Mutational analysis of a nanobody against a DoxX family membrane protein

The target is a DoxX family membrane protein from Nocardia terpenica.

Target sequence: MAQRLFGLTLRLFGLGLAGTGAAHFLAPEPFDRLTAVAFPDETRRWTLSNGATELILGLAVASRRTRLVGLAGFLAYAAFLTQRLISTQNSQN

Starting nanobody, numbered sequentially along the chain: QVQLQESGGGLVQAGGSLRLSCAASGSTFGIIYMGWYRQAPGKLRELVAAILIAGITYYADSVKGRFTISRDNAKNTVYLQMNSLKAEDTAVYYCNAYDLGNFIVDEYWGQGTQVTVSS

Computed backbone of the complex, before any changes:
Amino acid sequence: MAQRLFGLTLRLFGLGLAGTGAAHFLAPEPFDRLTAVAFPDETRRWTLSNGATELILGLAVASRRTRLVGLAGFLAYAAFLTQRLISTQNSQN
Amino acid sequence: QVQLQESGGGLVQAGGSLRLSCAASGSTFGIIYMGWYRQAPGKLRELVAAILIAGITYYADSVKGRFTISRDNAKNTVYLQMNSLKAEDTAVYYCNAYDLGNFIVDEYWGQGTQVTVSS
């Protein structure tokens, strides 16, 4: 029960992340506003690059064969975004 | 480096069909998105249809049920089958692609192909 529920939860999270990634390409303007907070220069390119990253990582997490690599990649991606946000806010101060 | 070459545009009567093609050359790893946009005179360019990796497709509401996007991975070519054409579909149609570069996505555009639908 718990192992099946945990695996299903990760698959749904992976599919949600992939869907969010795809949405960056289909409707980039709302994402540009969020992206600009951490990436004020070349914002559109970063919106699309972050979308591609989320699409690929989401698909990786959704599959059992690639899940561990996908989760590790997601944590690295989250750390990268956090460092960019901190760096950008510091340069504005 | 990716280059996009469009073909298949032209003049067609309302109710008719056209098939647009966009061939990508130079790609090695990763066109993750190919899309068709259109721009009519005096209007903003709009997304018509797109195909992403894993077979994800998108259609604008104005073309759903009439247009079909597909991709031939062996030829690195995307197709837009346009059926039941209307005068409102008259526009320049542009193919674009997003390719995985070394570290960020690179954007490529075709030169455009004219589609004219007469009444």

All structures and outcomes described here come from computational prediction of the binding interface, and none from measurement.

1. The first mutant carries L52F in CDR2, where the binder's Leu52 rests against target Ala22 and Phe25. With this mutation, the target is predicted to find the nanobody a tighter partner. Phe52 keeps both contacts and adds target Leu26 and Leu55, probably because a broad ring covers more of this nonpolar patch. Binder Ile32 and Leu100 also gain contacts, while binder Ile53 and Ala54 leave target Leu59. This mutant becomes the working design.

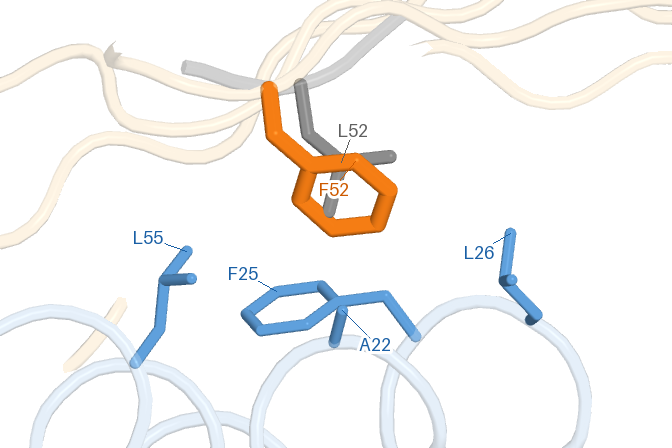
L52F beside target Ala22, Phe25, Leu26 and Leu55, with the old side chain gray, the new one orange and target residues blue. The close-ups each come from a single predicted structure, whose polar contacts are dashed; a bond that most other predictions lack is treated as absent in the text.

2. F52V is combined with F103L and I104V in CDR3. Binder Phe52 covers the patch just described, Phe103 grazes target Ser49, and Ile104 lies against target Arg45 and Trp46. In the model, the combination hurts binding severely. Val52 retains only target Leu55, Val104 loses Trp46, and Leu103 remains marginal. Both valines give up nonpolar contact, but this mutant alone cannot apportion the loss.

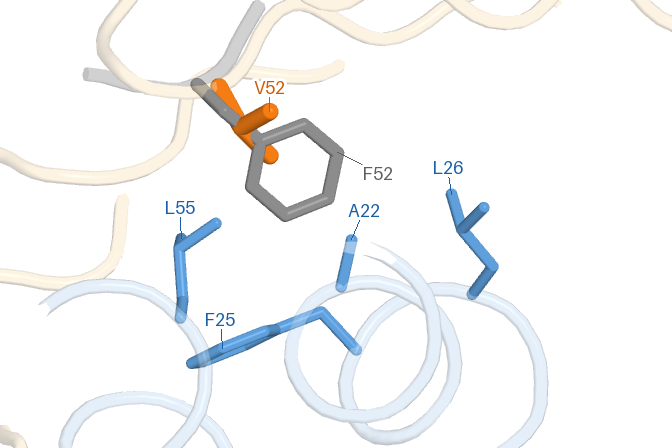
F52V with target Ala22, Phe25, Leu26 and Leu55.

3. F52V is now made alone, removing the ring that touches target Ala22, Phe25, Leu26 and Leu55. It is predicted to be strongly unfavorable for binding. Again only the Leu55 contact survives, and binder Ile104 loses target Trp46 even without being mutated. Valine appears too short to span the patch, and F52V is enough to account for a large loss in the previous mutant. Phe52 is retained.

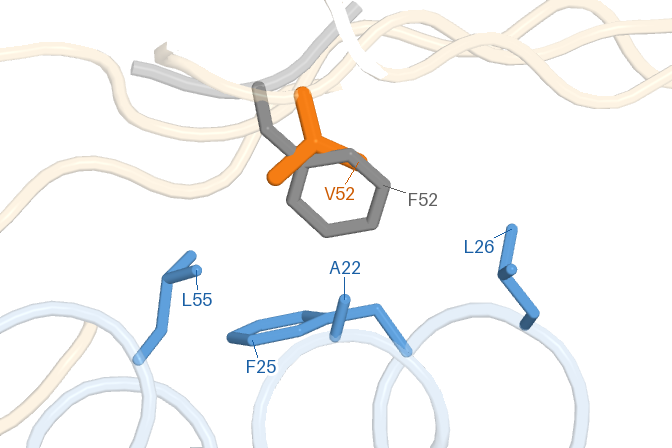
The single mutation F52V, shown with target Ala22, Phe25, Leu26 and Leu55.

4. L100F alters a CDR3 leucine whose only partner is target Ala52. The target is expected to find this mutant a much tighter partner. Phe100 reaches target Ser49, Ala52, Thr53 and Ile56, while binder Ile32 gives up its contact with that isoleucine. Small side chains on this helical face probably leave room for a flat ring to lie close. L100F joins the working design.

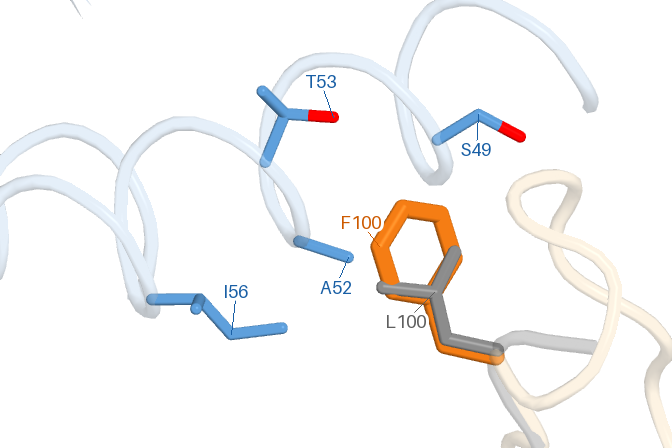
L100F against target Ser49, Ala52, Thr53 and Ile56.

5. Y58L replaces the CDR2 tyrosine that leans on target Leu26. The mutation greatly hurts computed binding. Leu58 still touches Leu26, but the binder's framework residue Leu47 no longer does. The larger aromatic side chain may help both residues settle around the target leucine, although so small a change in contacts hardly explains so large an effect. Tyr58 stays.

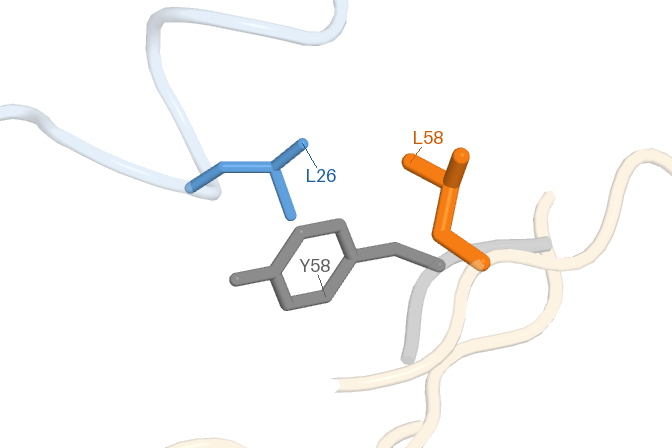
Y58L next to target Leu26.

6. I56M changes the binder's Ile56, a CDR2 residue that only brushes target Leu55. It is modelled as essentially neutral for binding. Methionine is just as peripheral, which suggests that exchanging one nonpolar side chain for another matters little at this edge. The working design is unchanged.

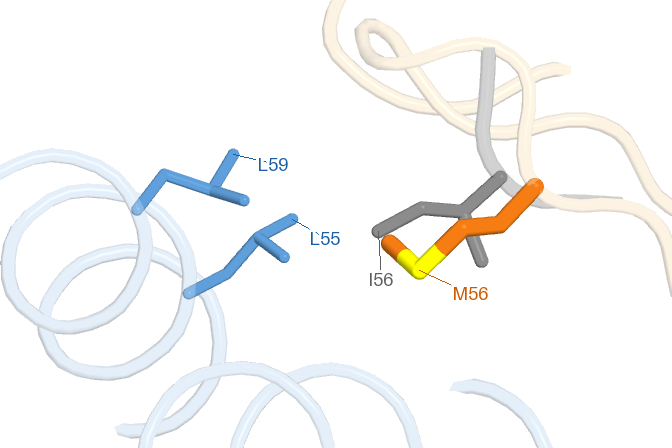
I56M near target Leu55 and Leu59.

7. I32V in CDR1 is combined with F103G and V105I in CDR3. Binder Ile32 touches target Phe25 and Ala52, and Phe103 has no stable partner. Binder Val105 contacts target Phe25, Leu48 and Ser49, with backbone hydrogen bonds to Arg45 and Ser49. The target is predicted to find the triple mutant a tighter partner. Val32 keeps only Phe25, Gly103 makes no lasting contact, and Ile105 preserves all of the valine's interactions. Isoleucine may fill its site more fully, or glycine may relax the loop, but no mutation can be credited separately. All three enter the working design.

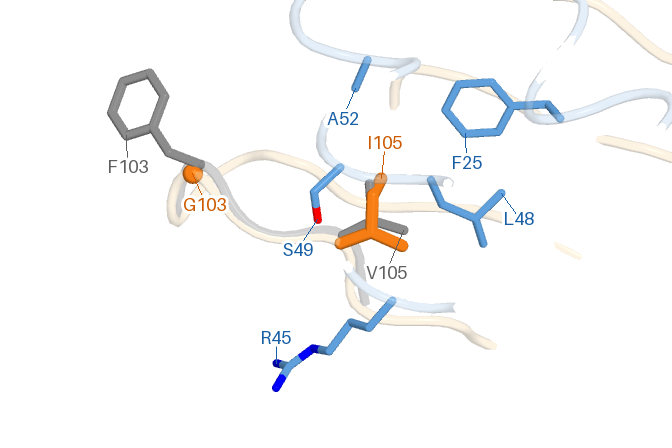
V105I and F103G with target Phe25, Arg45, Leu48, Ser49 and Ala52.

8. A50K in CDR2 accompanies F100Y and I104G. Binder Ala50 lies just within reach of target Leu26, Phe100 covers target Ser49, Ala52, Thr53 and Ile56, and Ile104 meets target Arg45 and Trp46. Together the mutations badly hurt predicted binding. The complex cannot be placed reliably, so no new contacts can be read. A charge near Leu26, an added hydroxyl on the ring or the missing isoleucine side chain could each contribute.

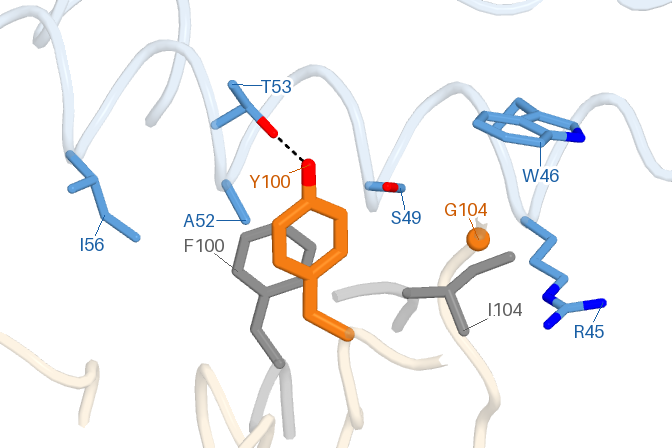
F100Y and I104G with target Arg45, Trp46, Ser49, Ala52, Thr53 and Ile56.

9. A54K lengthens a CDR2 residue that touches target Leu59. The prediction is roughly neutral for binding. Lys54 keeps the contact, presumably through its hydrocarbon stem, with the charge free to point away. The working design keeps alanine.

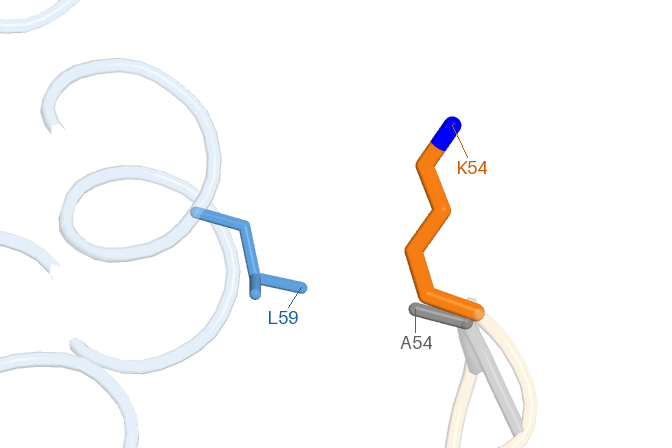
A54K beside target Leu59.

10. I53Y puts a ring in place of the binder's Ile53, which sits in CDR2 against target Leu55 and Leu59. The target is expected to find this mutant a largely unchanged partner. Tyr53 keeps both leucines and adds target Ile56, so an extra contact evidently need not bring a gain. The mutation is not carried forward.

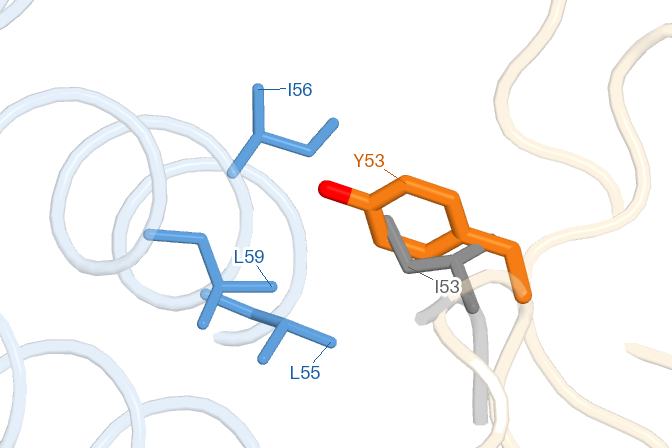
I53Y with target Leu55, Ile56 and Leu59.

11. F100K exchanges the binder ring lying across target Ser49, Ala52, Thr53 and Ile56 for a flexible, charged chain. In the model it hurts binding. Lys100 forms hydrogen bonds to Ser49 and Thr53 and still touches Ala52, but misses Ile56. Binder Gly103 gains a backbone hydrogen bond to target Ser49 as Ile105 loses its own, and Val32 leaves target Phe25. The polar bonds apparently do not repay the loss of the ring's packing, and Phe100 stays.

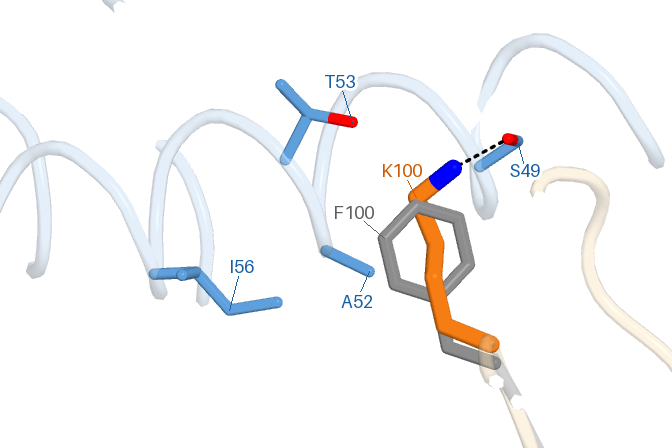
F100K against target Ser49, Ala52, Thr53 and Ile56.

12. I105F enlarges the binder residue that fits against target Phe25, Leu48 and Ser49 and bonds through its backbone to Arg45 and Ser49. It is computed to be highly unfavorable for binding. No dependable arrangement of the complex emerges. A site that accepts valine and isoleucine may be too confined for a ring, particularly with the backbone held close to the target.

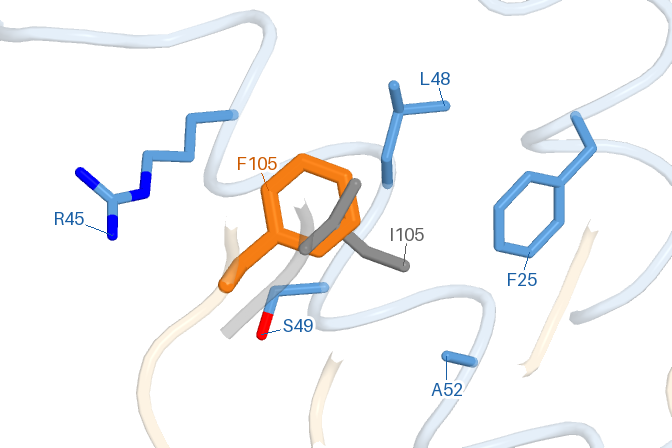
I105F with target Phe25, Arg45, Leu48, Ser49 and Ala52.

13. I105N places a polar amide at the same binder position, where isoleucine meets target Phe25, Leu48 and Ser49. The target is predicted to find this a much looser partner. Asn105 touches and hydrogen-bonds to Ser49, but Phe25, Leu48 and the bond to Arg45 are lost. Nearby contacts shift too, with binder Tyr98 gaining a bond to the target Ser49 backbone and Phe100 leaving that residue. The site seems to need nonpolar character as well as modest size, and Ile105 is retained.

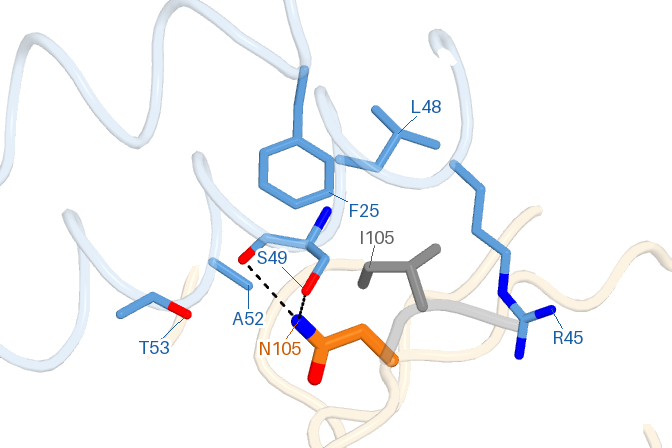
I105N with target Phe25, Arg45, Leu48, Ser49, Ala52 and Thr53.

14. I56V, Y58S and I105Q are made together. Binder Ile56 skims target Leu55 and Leu59, Tyr58 rests on target Leu26, and Ile105 occupies the site at target Phe25, Leu48 and Ser49. The set greatly hurts modelled binding. Ser58 still reaches Leu26, but Val56 and Gln105 have no stable contacts, and binder Ile104 loses target Arg45. Earlier single mutants make positions 58 and 105 the likelier causes, though their shares cannot be separated.

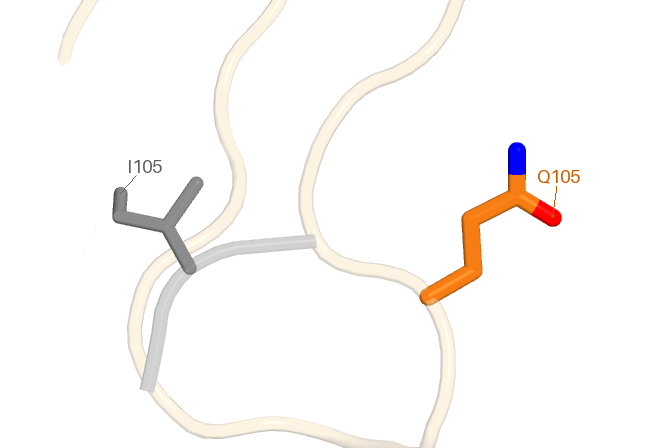
I105Q, with the old binder laid onto the new pose and no target residue near enough to be drawn.

15. V32W, F52W and F100L redistribute the binder's aromatic bulk. Val32 touches target Phe25, Phe52 spans target Ala22, Phe25, Leu26 and Leu55, and Phe100 covers target Ser49, Ala52, Thr53 and Ile56. The combination is predicted to be very unfavorable for binding. Its position on the target is too uncertain to assign contacts. Two tryptophans might crowd target Phe25, and F100L reverses an earlier gain, but none is tested alone here.

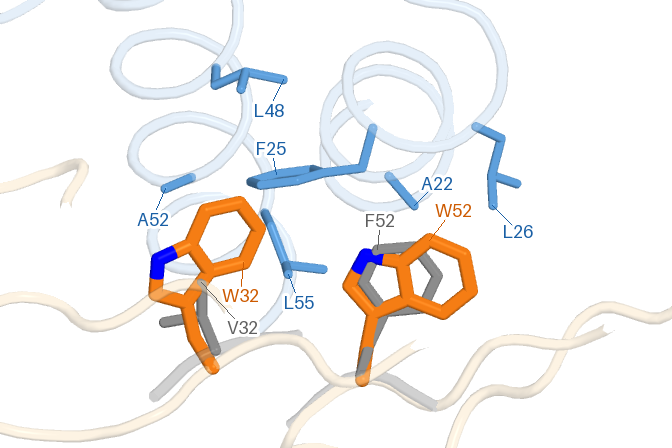
F52W and V32W, laid onto the earlier design's pose, with target Ala22, Phe25, Leu26, Leu48, Ala52 and Leu55.

16. Y33F removes the hydroxyl from a CDR1 tyrosine that packs against target Phe25. The target is expected to find this an essentially unchanged partner. Phe33 makes the same contact, suggesting that the hydroxyl contributes little. The working design keeps tyrosine.

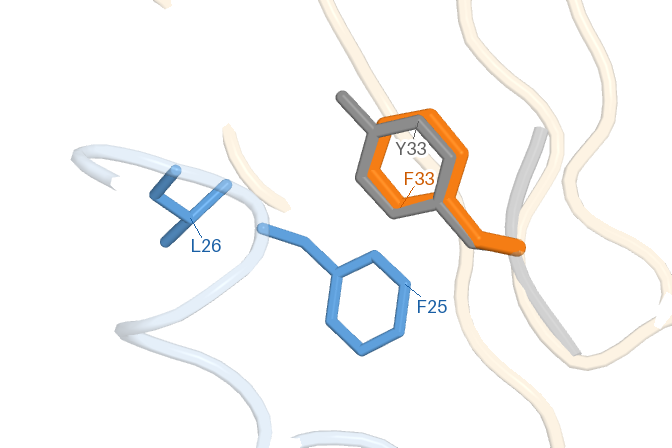
Y33F near target Phe25 and Leu26.

17. Y33F is combined with F52V and A54W. Binder Tyr33 touches target Phe25, Phe52 covers target Ala22, Phe25, Leu26 and Leu55, and Ala54 meets target Leu59. These mutations sharply hurt computed binding. Phe33 and Trp54 keep their predecessors' partners, whereas Val52 again holds only Leu55. Given its effect alone, F52V is the probable cause, and tryptophan at position 54 does not compensate.

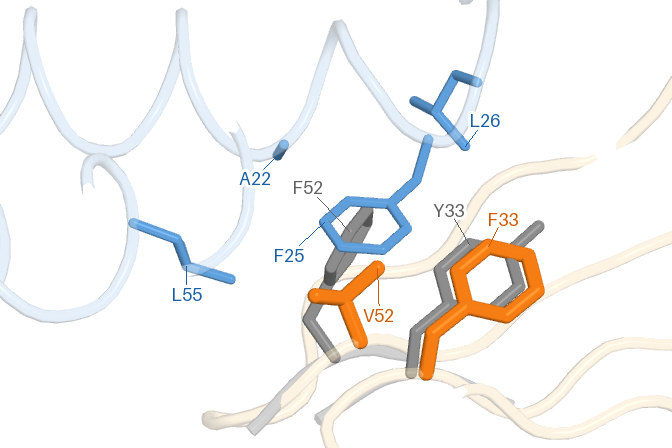
F52V and Y33F with target Ala22, Phe25, Leu26 and Leu55.

The best design overall is mutant 7, which carries I32V, L52F, L100F, F103G and V105I. Its interface is modelled with confidence, and it is predicted to bind far better than the starting nanobody.

Final sequence: QVQLQESGGGLVQAGGSLRLSCAASGSTFGIVYMGWYRQAPGKLRELVAAIFIAGITYYADSVKGRFTISRDNAKNTVYLQMNSLKAEDTAVYYCNAYDFGNGIIDEYWGQGTQVTVSS

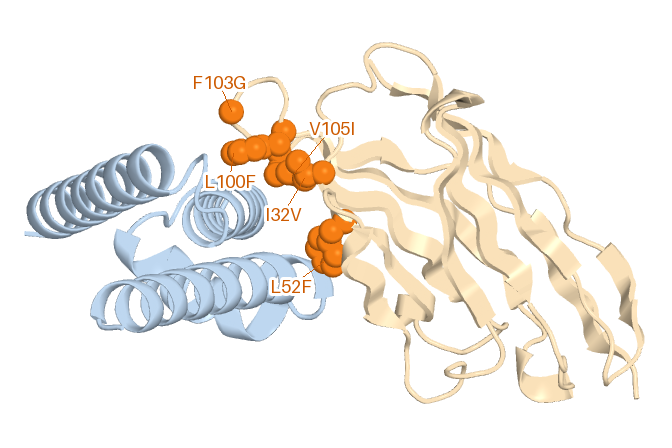
The final complex, with the target pale blue, the binder pale orange and the side chains that differ from the start as orange spheres.

Against this target, the predictions favor close nonpolar packing on its helices. They favor phenylalanine at binder position 52, over target Ala22, Phe25, Leu26 and Leu55, and at position 100, over target Ser49, Ala52, Thr53 and Ile56. Binder position 105 suits isoleucine or valine, packed against target Phe25 and Leu48, with its backbone bonded to Arg45 and Ser49. Tyrosine is preferred to leucine at binder position 58, beside target Leu26. The final model also places binder Tyr98 on target Phe25 and Leu48, Ile104 on Arg45 and Trp46, and Asp106 in a salt bridge with Arg45, although none of these is mutated alone.

Binder positions 33, 53, 54 and 56 tolerate the single mutations tried, without predicted gain. The changes to avoid are shrinking position 52, removing the ring at 58, putting lysine at 100 even where it can form hydrogen bonds, and making 105 aromatic or polar.